User: The target is a bacterial type II toxin-antitoxin system RelE/ParE family toxin.

Target sequence: MPLYTYVASYRGSTCAVQGSYSNYKGFAPQALAQIPDGALPGLTPAIRKDLAKAWGEWEQVPELSRVWRISFKVGDHEMIVYAVETRS

Starting nanobody, numbered sequentially along the chain: DVQLVESGGGLVQPGGSLRLSCAASGRTISNYYMGWFRQAPGKEREFIGAISSSGGVIYYALSEKGRFTISRDNSKNTLYLQMNSLRPEDTAVYYCAATSEGDMKLEDADYWGQGTLVTVSS

The predicted pose of the binder on its target:
Amino acid sequence: MPLYTYVASYRGSTCAVQGSYSNYKGFAPQALAQIPDGALPGLTPAIRKDLAKAWGEWEQVPELSRVWRISFKVGDHEMIVYAVETRS
Amino acid sequence: DVQLVESGGGLVQPGGSLRLSCAASGRTISNYYMGWFRQAPGKEREFIGAISSSGGVIYYALSEKGRFTISRDNSKNTLYLQMNSLRPEDTAVYYCAATSEGDMKLEDADYWGQGTLVTVSS
């Protein structure tokens, strides 16, 4: 399975986690669960539970190979996640 | 079972606003992911957006440009769609949907309303 790096940004904080999945959509729930407590301030257990079932349309980032992006509105803030296929 | 009934549709001029409601009965919607779809004549059903059961996470379709806002009030068992800056191409039947599982796109949702017609015309 390809190795993916996920870079998540929320309320001015950023973190990265890695995992091997069949495709770039593996962020929820497994990669999300690897984000340490406190790495994204405001990412409460309630929000984590909501995000674990949040699936949507990933967009391939223009002009970049093997990079996808998704965004969610979380409260009054946007959460953006990039997925990068780090190793095939 | 959950019964969903949309309301608030009607005729509106371009640039106008409408708020659609989706009233649920049978069960509380507090455990359901919910969303809005629309279908214009002769076109496929189009996803607008979805909201988590608590209301804490909202996803809008990539084609959505910020004119529509989804909200819910679980105490009133109701889902809302606020539509602003309406254009003739927004003319469609608008449907709400609910599921306890799966994709926030809700294409295979467990429950669907019968729809409310929105017509945007001068």
């Amino acid at each position: 399975m390809p190795l993916y790096t996920y870079v998540a940004s929320y309320r001015g904080s950023t973190c990265a986690v890695q995992g091997s999945y069949s495709n770039y959509k593996g962020f929820a729930p497994q990669a999300l669960a690897q984000i340490p407590d406190g790495a994204l301030p405001g990412l409460t257990p309630a929000i984590r539970k909501d995000l674990a079932k949040a699936w949507g349309e990933w967009e391939q980032v223009p002009e970049l190979s093997r990079v996808w992006r998704i965004s969610f509105k979380v409260g009054d803030h946007e959460m953006i996640v990039y997925a990068v296929e780090t190793r095939s | 079972d959950v019964q969903l009934v949309e309301s608030g549709g009607g005729l509106v001029q371009p640039g106008g606003s409408l708020r659609l409601s989706c009233a649920a009965s049978g069960r509380t919607i507090s455990n359901y992911y919910m969303g809005w779809f629309r279908q214009a004549p002769g076109k496929e059903r189009e996803f607008i957006g979805a909201i988590s059961s608590s209301g804490g996470v909202i996803y809008y379709a990539l084609s959505e440009k910020g004119r529509f806002t989804i909200s819910r009030d679980n105490s009133k068992n109701t889902l809302y769609l606020q539509m602003n800056s309406l254009r003739p191409e927004d003319t469609a039947v608008y449907y709400c949907a609910a599921t306890s599982e799966g994709d926030m796109k809700l294409e295979d949702a467990d429950y669907w309303g019968q729809g409310t017609l929105v017509t945007v015309s001068s």

All structures and binding outcomes here are computed predictions, not measurements.

Is S54N likely to make the binder stickier toward the target?

Advisor: No, likely far less sticky. The binder's S54, in the CDR2 loop, hydrogen-bonds to D50 on a target helix. With asparagine there, no reliable binding pose emerges, which suggests that the larger amide cannot stand in for the hydroxyl.

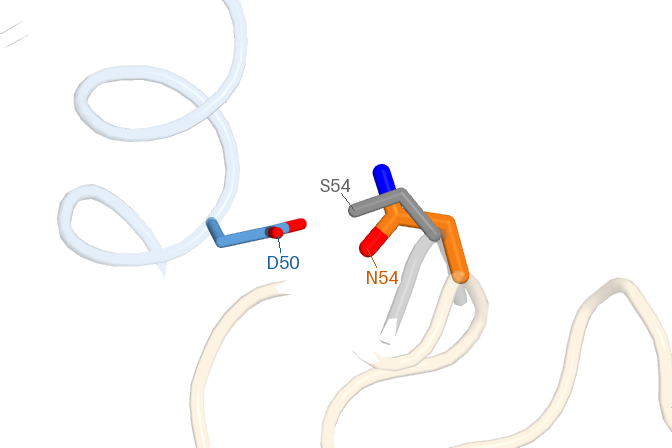
S54N beside target D50, with the old side chain in gray, the new one in orange and target residues in blue. Throughout, dashed lines are the polar contacts of just the one model drawn; the description keeps to bonds found in a majority of the models.

User: Should I expect G102E to boost binding?

Advisor: No, expect a decline. G102 in CDR3 only grazes target K53 and W55. Glutamate packs against K53, but the binder's Y33 stops doing so, and its Y59 trades contacts with target E57 for A54 and W55. The rearrangement seems to cost more than it brings.

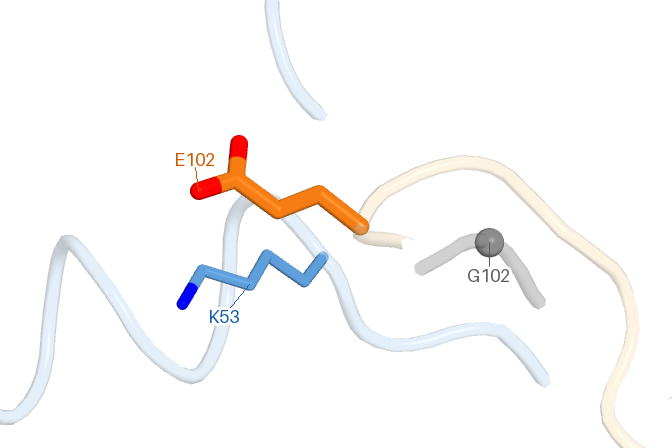
G102E near target K53, with the old binder laid onto the new pose.

User: What happens to predicted binding when the binder carries S54M?

Advisor: Binding probably deteriorates sharply. Methionine has no hydroxyl to offer target D50, and the binder cannot be placed with confidence. As with asparagine, a larger side chain seems a poor substitute for serine.

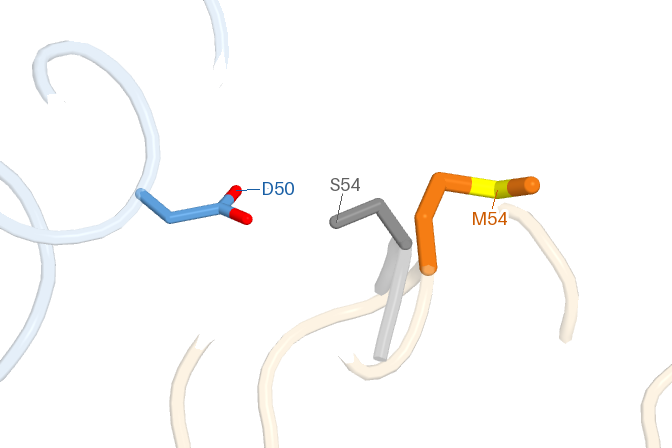
S54M beside target D50.

User: Tell me whether the binder's G56N variant is predicted to gain or lose affinity.

Advisor: It gains predicted affinity and becomes the parent sequence, on which changes now build. This CDR2 position keeps its backbone hydrogen bond with target G75, while the new side chain rests against target I47, plausibly covering surface that glycine cannot reach.

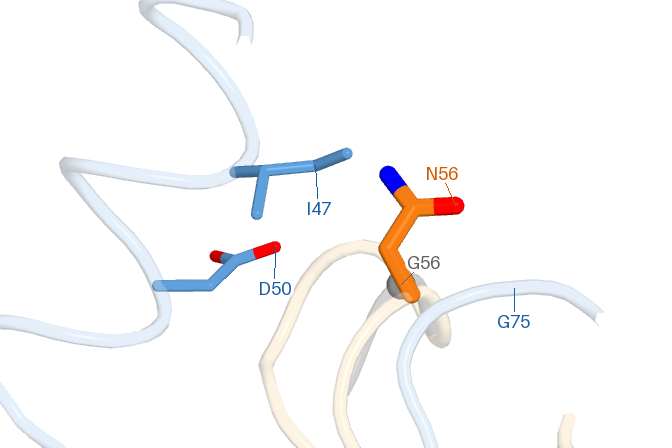
G56N with target I47, D50 and G75.

User: Is S52F likely to make the binder stickier?

Advisor: No, likely far less sticky. S52 in CDR2 hydrogen-bonds to target D50. Phenylalanine gives up that bond and lies against target D50, A54 and F72, while in CDR3, D103 loses its packing with target W55 and M104 with A54. The ring may be hard to accommodate among these neighbors.

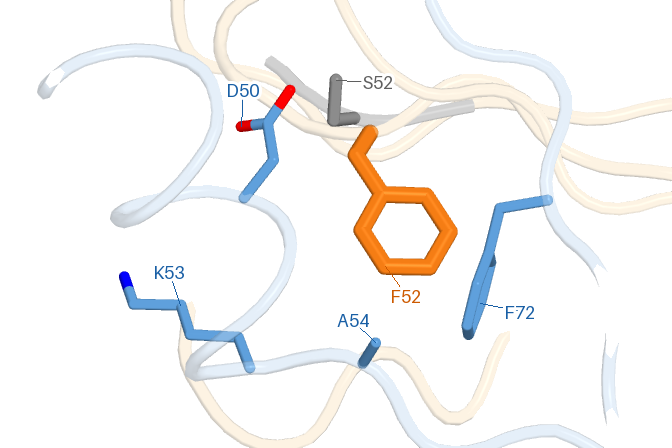
S52F among target D50, K53, A54 and F72.

User: Should I expect S54T to boost binding?

Advisor: No, expect essentially no change. Threonine retains a hydroxyl and the hydrogen bond to target D50, which may be why it is tolerated, but its extra methyl finds no new contact. The parent sequence keeps serine.

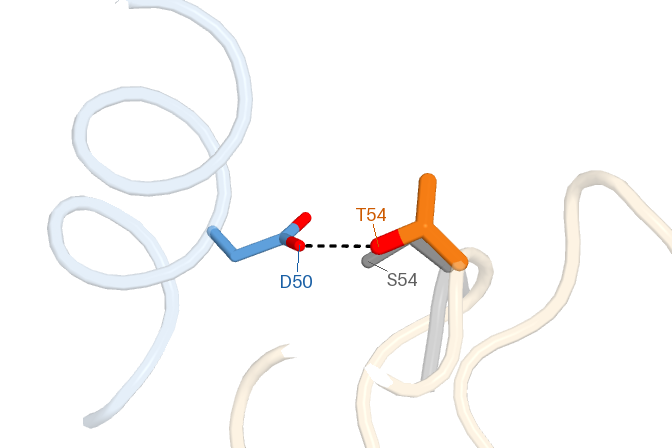
S54T beside target D50.

User: What happens to predicted binding with Y33V/S52F/D103Q/M104F?

Advisor: Binding probably improves, and this design becomes the parent sequence. F52 exchanges serine's hydrogen bond for packing against target D50, A54 and W55. The backbones of binder S53 and S54 now bond to D50, and S54 also bonds to the backbone of target A46.

In CDR1, V33 loses tyrosine's faint contact with target D50 and K53. In CDR3, Q103 only brushes target W55 and K53, and F104 lacks methionine's contact with A54. Shrinking residue 33 might make room for F52, but this design alone cannot credit any single change.

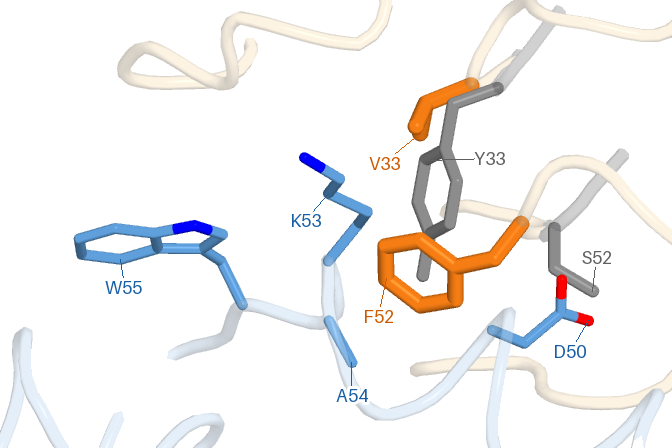
S52F and Y33V with target D50, K53, A54 and W55.

User: Tell me whether F52M gains or loses predicted affinity.

Advisor: Neither; predicted affinity is about the same, and F52 stays. Methionine still sits against target D50 and A54, though not W55, so a flexible hydrophobic side chain apparently does much of the ring's job.

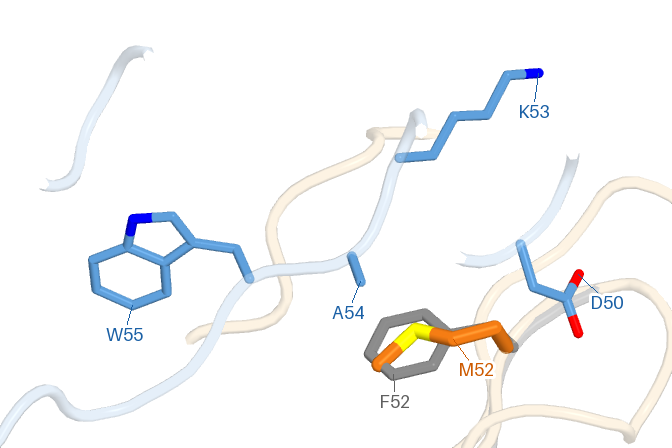
F52M with target D50, K53, A54 and W55.

User: Is the reversal F52S likely to make the binder stickier?

Advisor: No, likely far less sticky. Serine regains its bond to target D50, but binder S53 and S54 lose their new bonds to D50 and A46, and binder K105 comes near the like-charged target K25. Phenylalanine, harmful earlier, is thus valuable alongside the other three changes, perhaps because its bulk positions the loop.

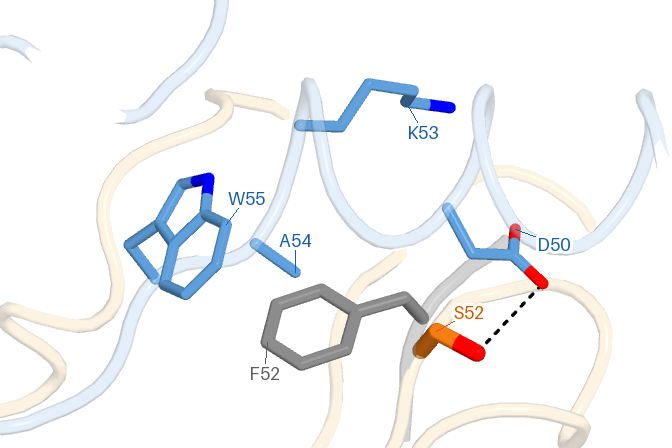
F52S with target D50, K53, A54 and W55.

User: Should I expect S54T to boost binding in this parent sequence?

Advisor: Yes, a boost is likely, and T54 is carried forward. It preserves the hydrogen bonds to target A46 and D50 and adds packing against A46, K49 and D50. The same change is neutral earlier, so the loop may now sit where the methyl can reach the helix.

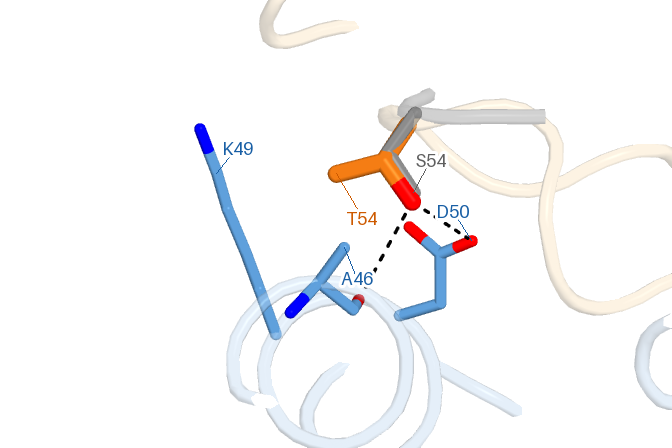
S54T with target A46, K49 and D50.

User: What happens to predicted binding when the binder carries S53P?

Advisor: Binding probably improves, and P53 joins the parent sequence. Proline lacks a backbone NH, so this CDR2 position loses its hydrogen bond to target D50 and instead presses against D50 and K53. Binder N56 also slips off target I47. The new packing, and possibly a stiffer loop, seem to outweigh both losses.

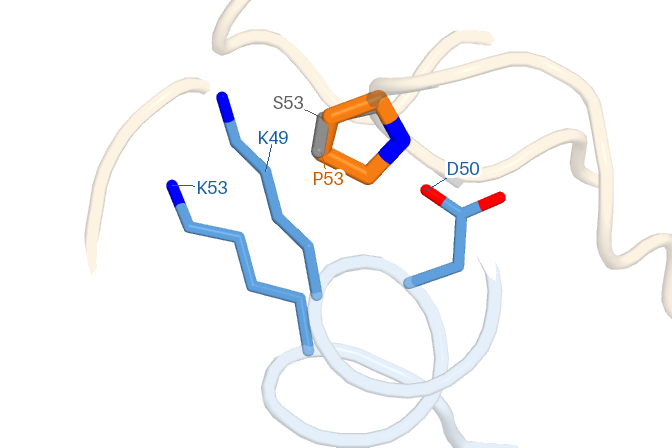
S53P with target K49, D50 and K53.

User: Tell me whether F52L/G55Y/N56H/Y59H gains or loses predicted affinity.

Advisor: It loses a great deal of predicted affinity, and no trustworthy pose is found. All four changes lie in CDR2. In the parent sequence, F52 packs against target D50, K53, A54 and F72, and the backbones of G55 and N56 bond to D50. Binder Y59 covers target G56, E57, I70 and F72 and bonds to E57. Any of these interactions could be disrupted, so the blame cannot be assigned.

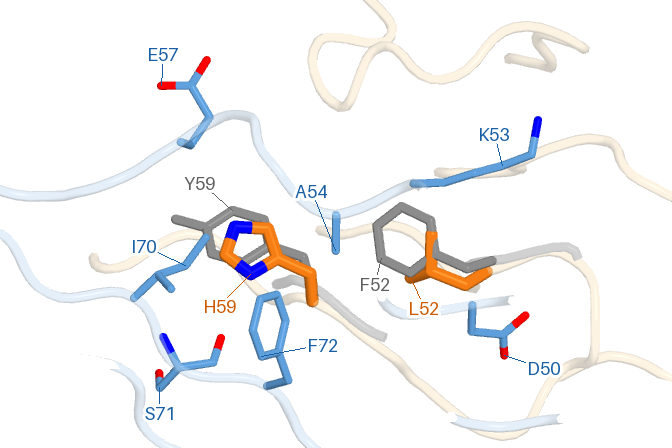
Y59H and F52L with target residues including D50, A54, E57, I70 and F72.

User: Is V57H likely to make the binder stickier?

Advisor: No, likely far less sticky. V57 in CDR2 nestles among target I47, L51, F72 and V74, with its backbone bonded to D50. Histidine yields no dependable pose, and is probably too large and polar for this hydrophobic patch.

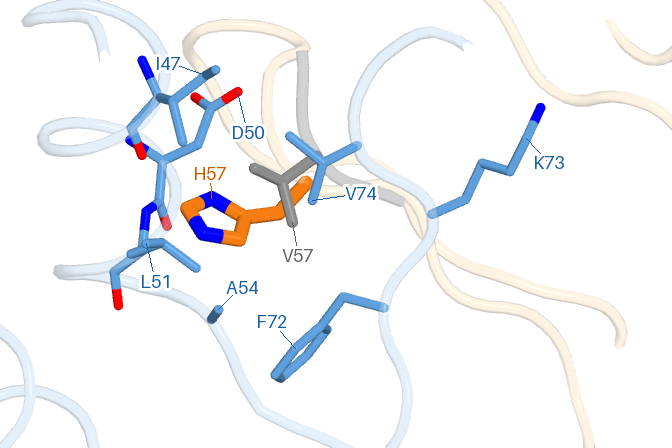
V57H laid onto the earlier design's pose, among target residues including I47, D50, L51, F72 and V74.

User: Should I expect F104H to boost binding?

Advisor: No, expect little change, so F104 stays. Either ring at this CDR3 position only skims target W55, which suggests a peripheral role. The backbone bond from binder N31 to target K53 disappears at no evident cost.

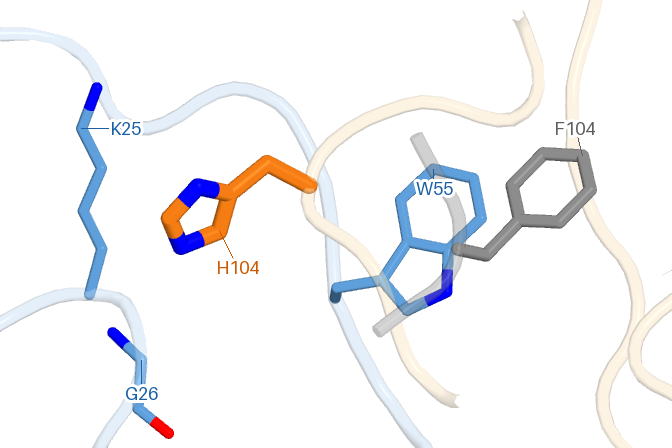
F104H near target K25, G26 and W55, with the old binder laid onto the new pose.

User: What happens to predicted binding with N31W?

Advisor: Binding probably deteriorates. N31 in CDR1 hydrogen-bonds to target K49 and, through its backbone, to K53. Tryptophan makes neither bond and hardly reaches K53, while binder P53 loses its packing against D50. The added bulk appears to offer little in return.

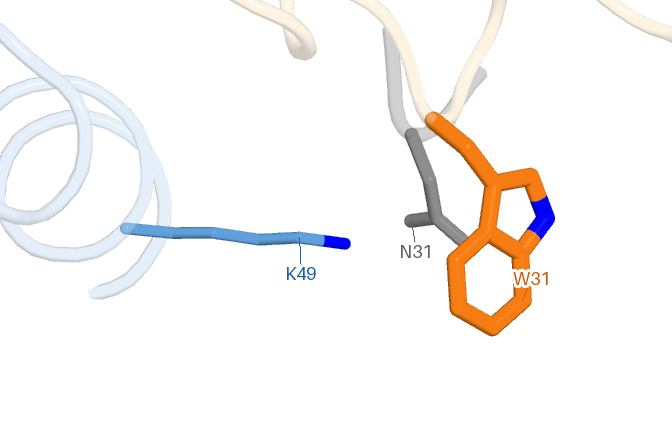
N31W beside target K49.

User: Tell me whether T54R gains or loses predicted affinity.

Advisor: It loses predicted affinity by a wide margin. Arginine still lies along target A46, K49 and D50, but forfeits threonine's side-chain hydrogen bonds and brings a positive charge near K49. Binder N31, V33 and P53 also lose contacts, although N56 regains target I47. The missing hydroxyl and charge repulsion are both plausible causes.

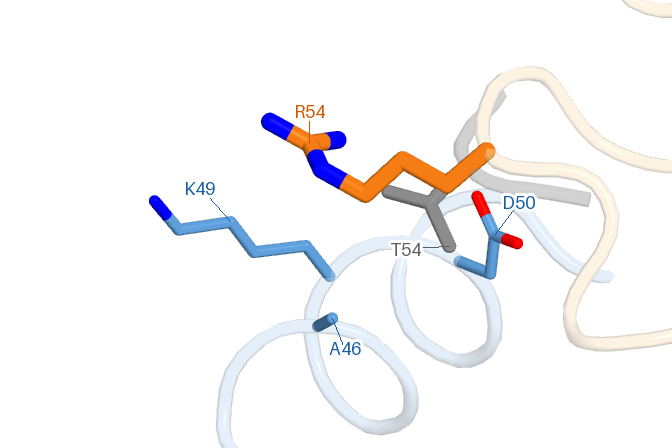
T54R with target A46, K49 and D50.

User: Is N56Y likely to make the binder stickier?

Advisor: No, likely unchanged, and N56 stays. Tyrosine keeps the backbone bonds to target D50 and G75 and adds packing against A46 and I47, but binder V57 loses touch with I47. The gain and loss may cancel.

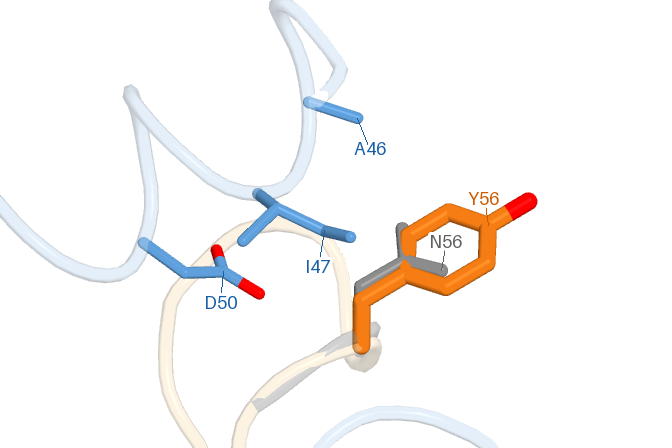
N56Y with target A46, I47 and D50.

User: Which design comes out best overall?

Advisor: The one carrying Y33V/S52F/S53P/S54T/G56N/D103Q/M104F. It is predicted to bind far better than the starting nanobody, with a confidently modelled interface.

Final sequence: DVQLVESGGGLVQPGGSLRLSCAASGRTISNYVMGWFRQAPGKEREFIGAIFPTGNVIYYALSEKGRFTISRDNSKNTLYLQMNSLRPEDTAVYYCAATSEGQFKLEDADYWGQGTLVTVSS

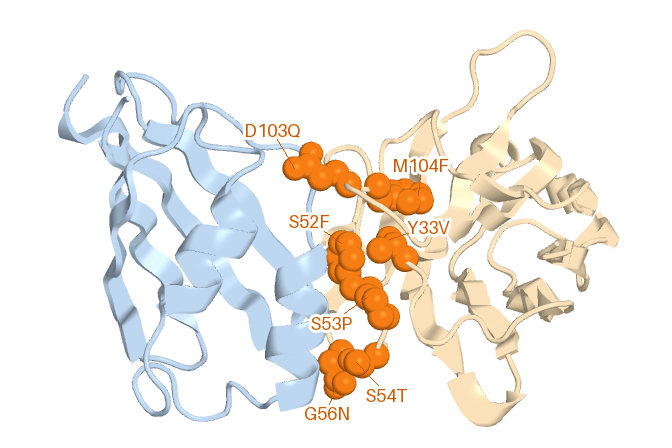
The final complex, with the target pale blue, the binder pale orange and side chains that differ from the start as orange spheres.

User: What does this target want from a binder?

Advisor: The predictions favor a CDR2 loop that surrounds target D50 with hydrogen bonds, from the backbone of binder residues 54 to 57 and from a small hydroxyl side chain at 54. In the final setting that is preferably threonine, with proline at 53 and phenylalanine or methionine at 52. Context matters, since F52 helps only in the company of the changes at 33, 103 and 104.

The favored design also holds a compact valine at 57 against target I47, L51, F72 and V74, and tyrosine at 59 across target E57, I70 and F72. The backbones of binder 56 and 58 pair with target G75 and K73, and either asparagine or tyrosine serves at 56. Binder N31 offers target K49 a polar partner, while 104 accepts either ring tried.

The predictions argue against larger side chains without the hydroxyl at binder position 54, histidine at 57, tryptophan at 31, glutamate at 102, and a return to serine at 52 once its companion changes are in place.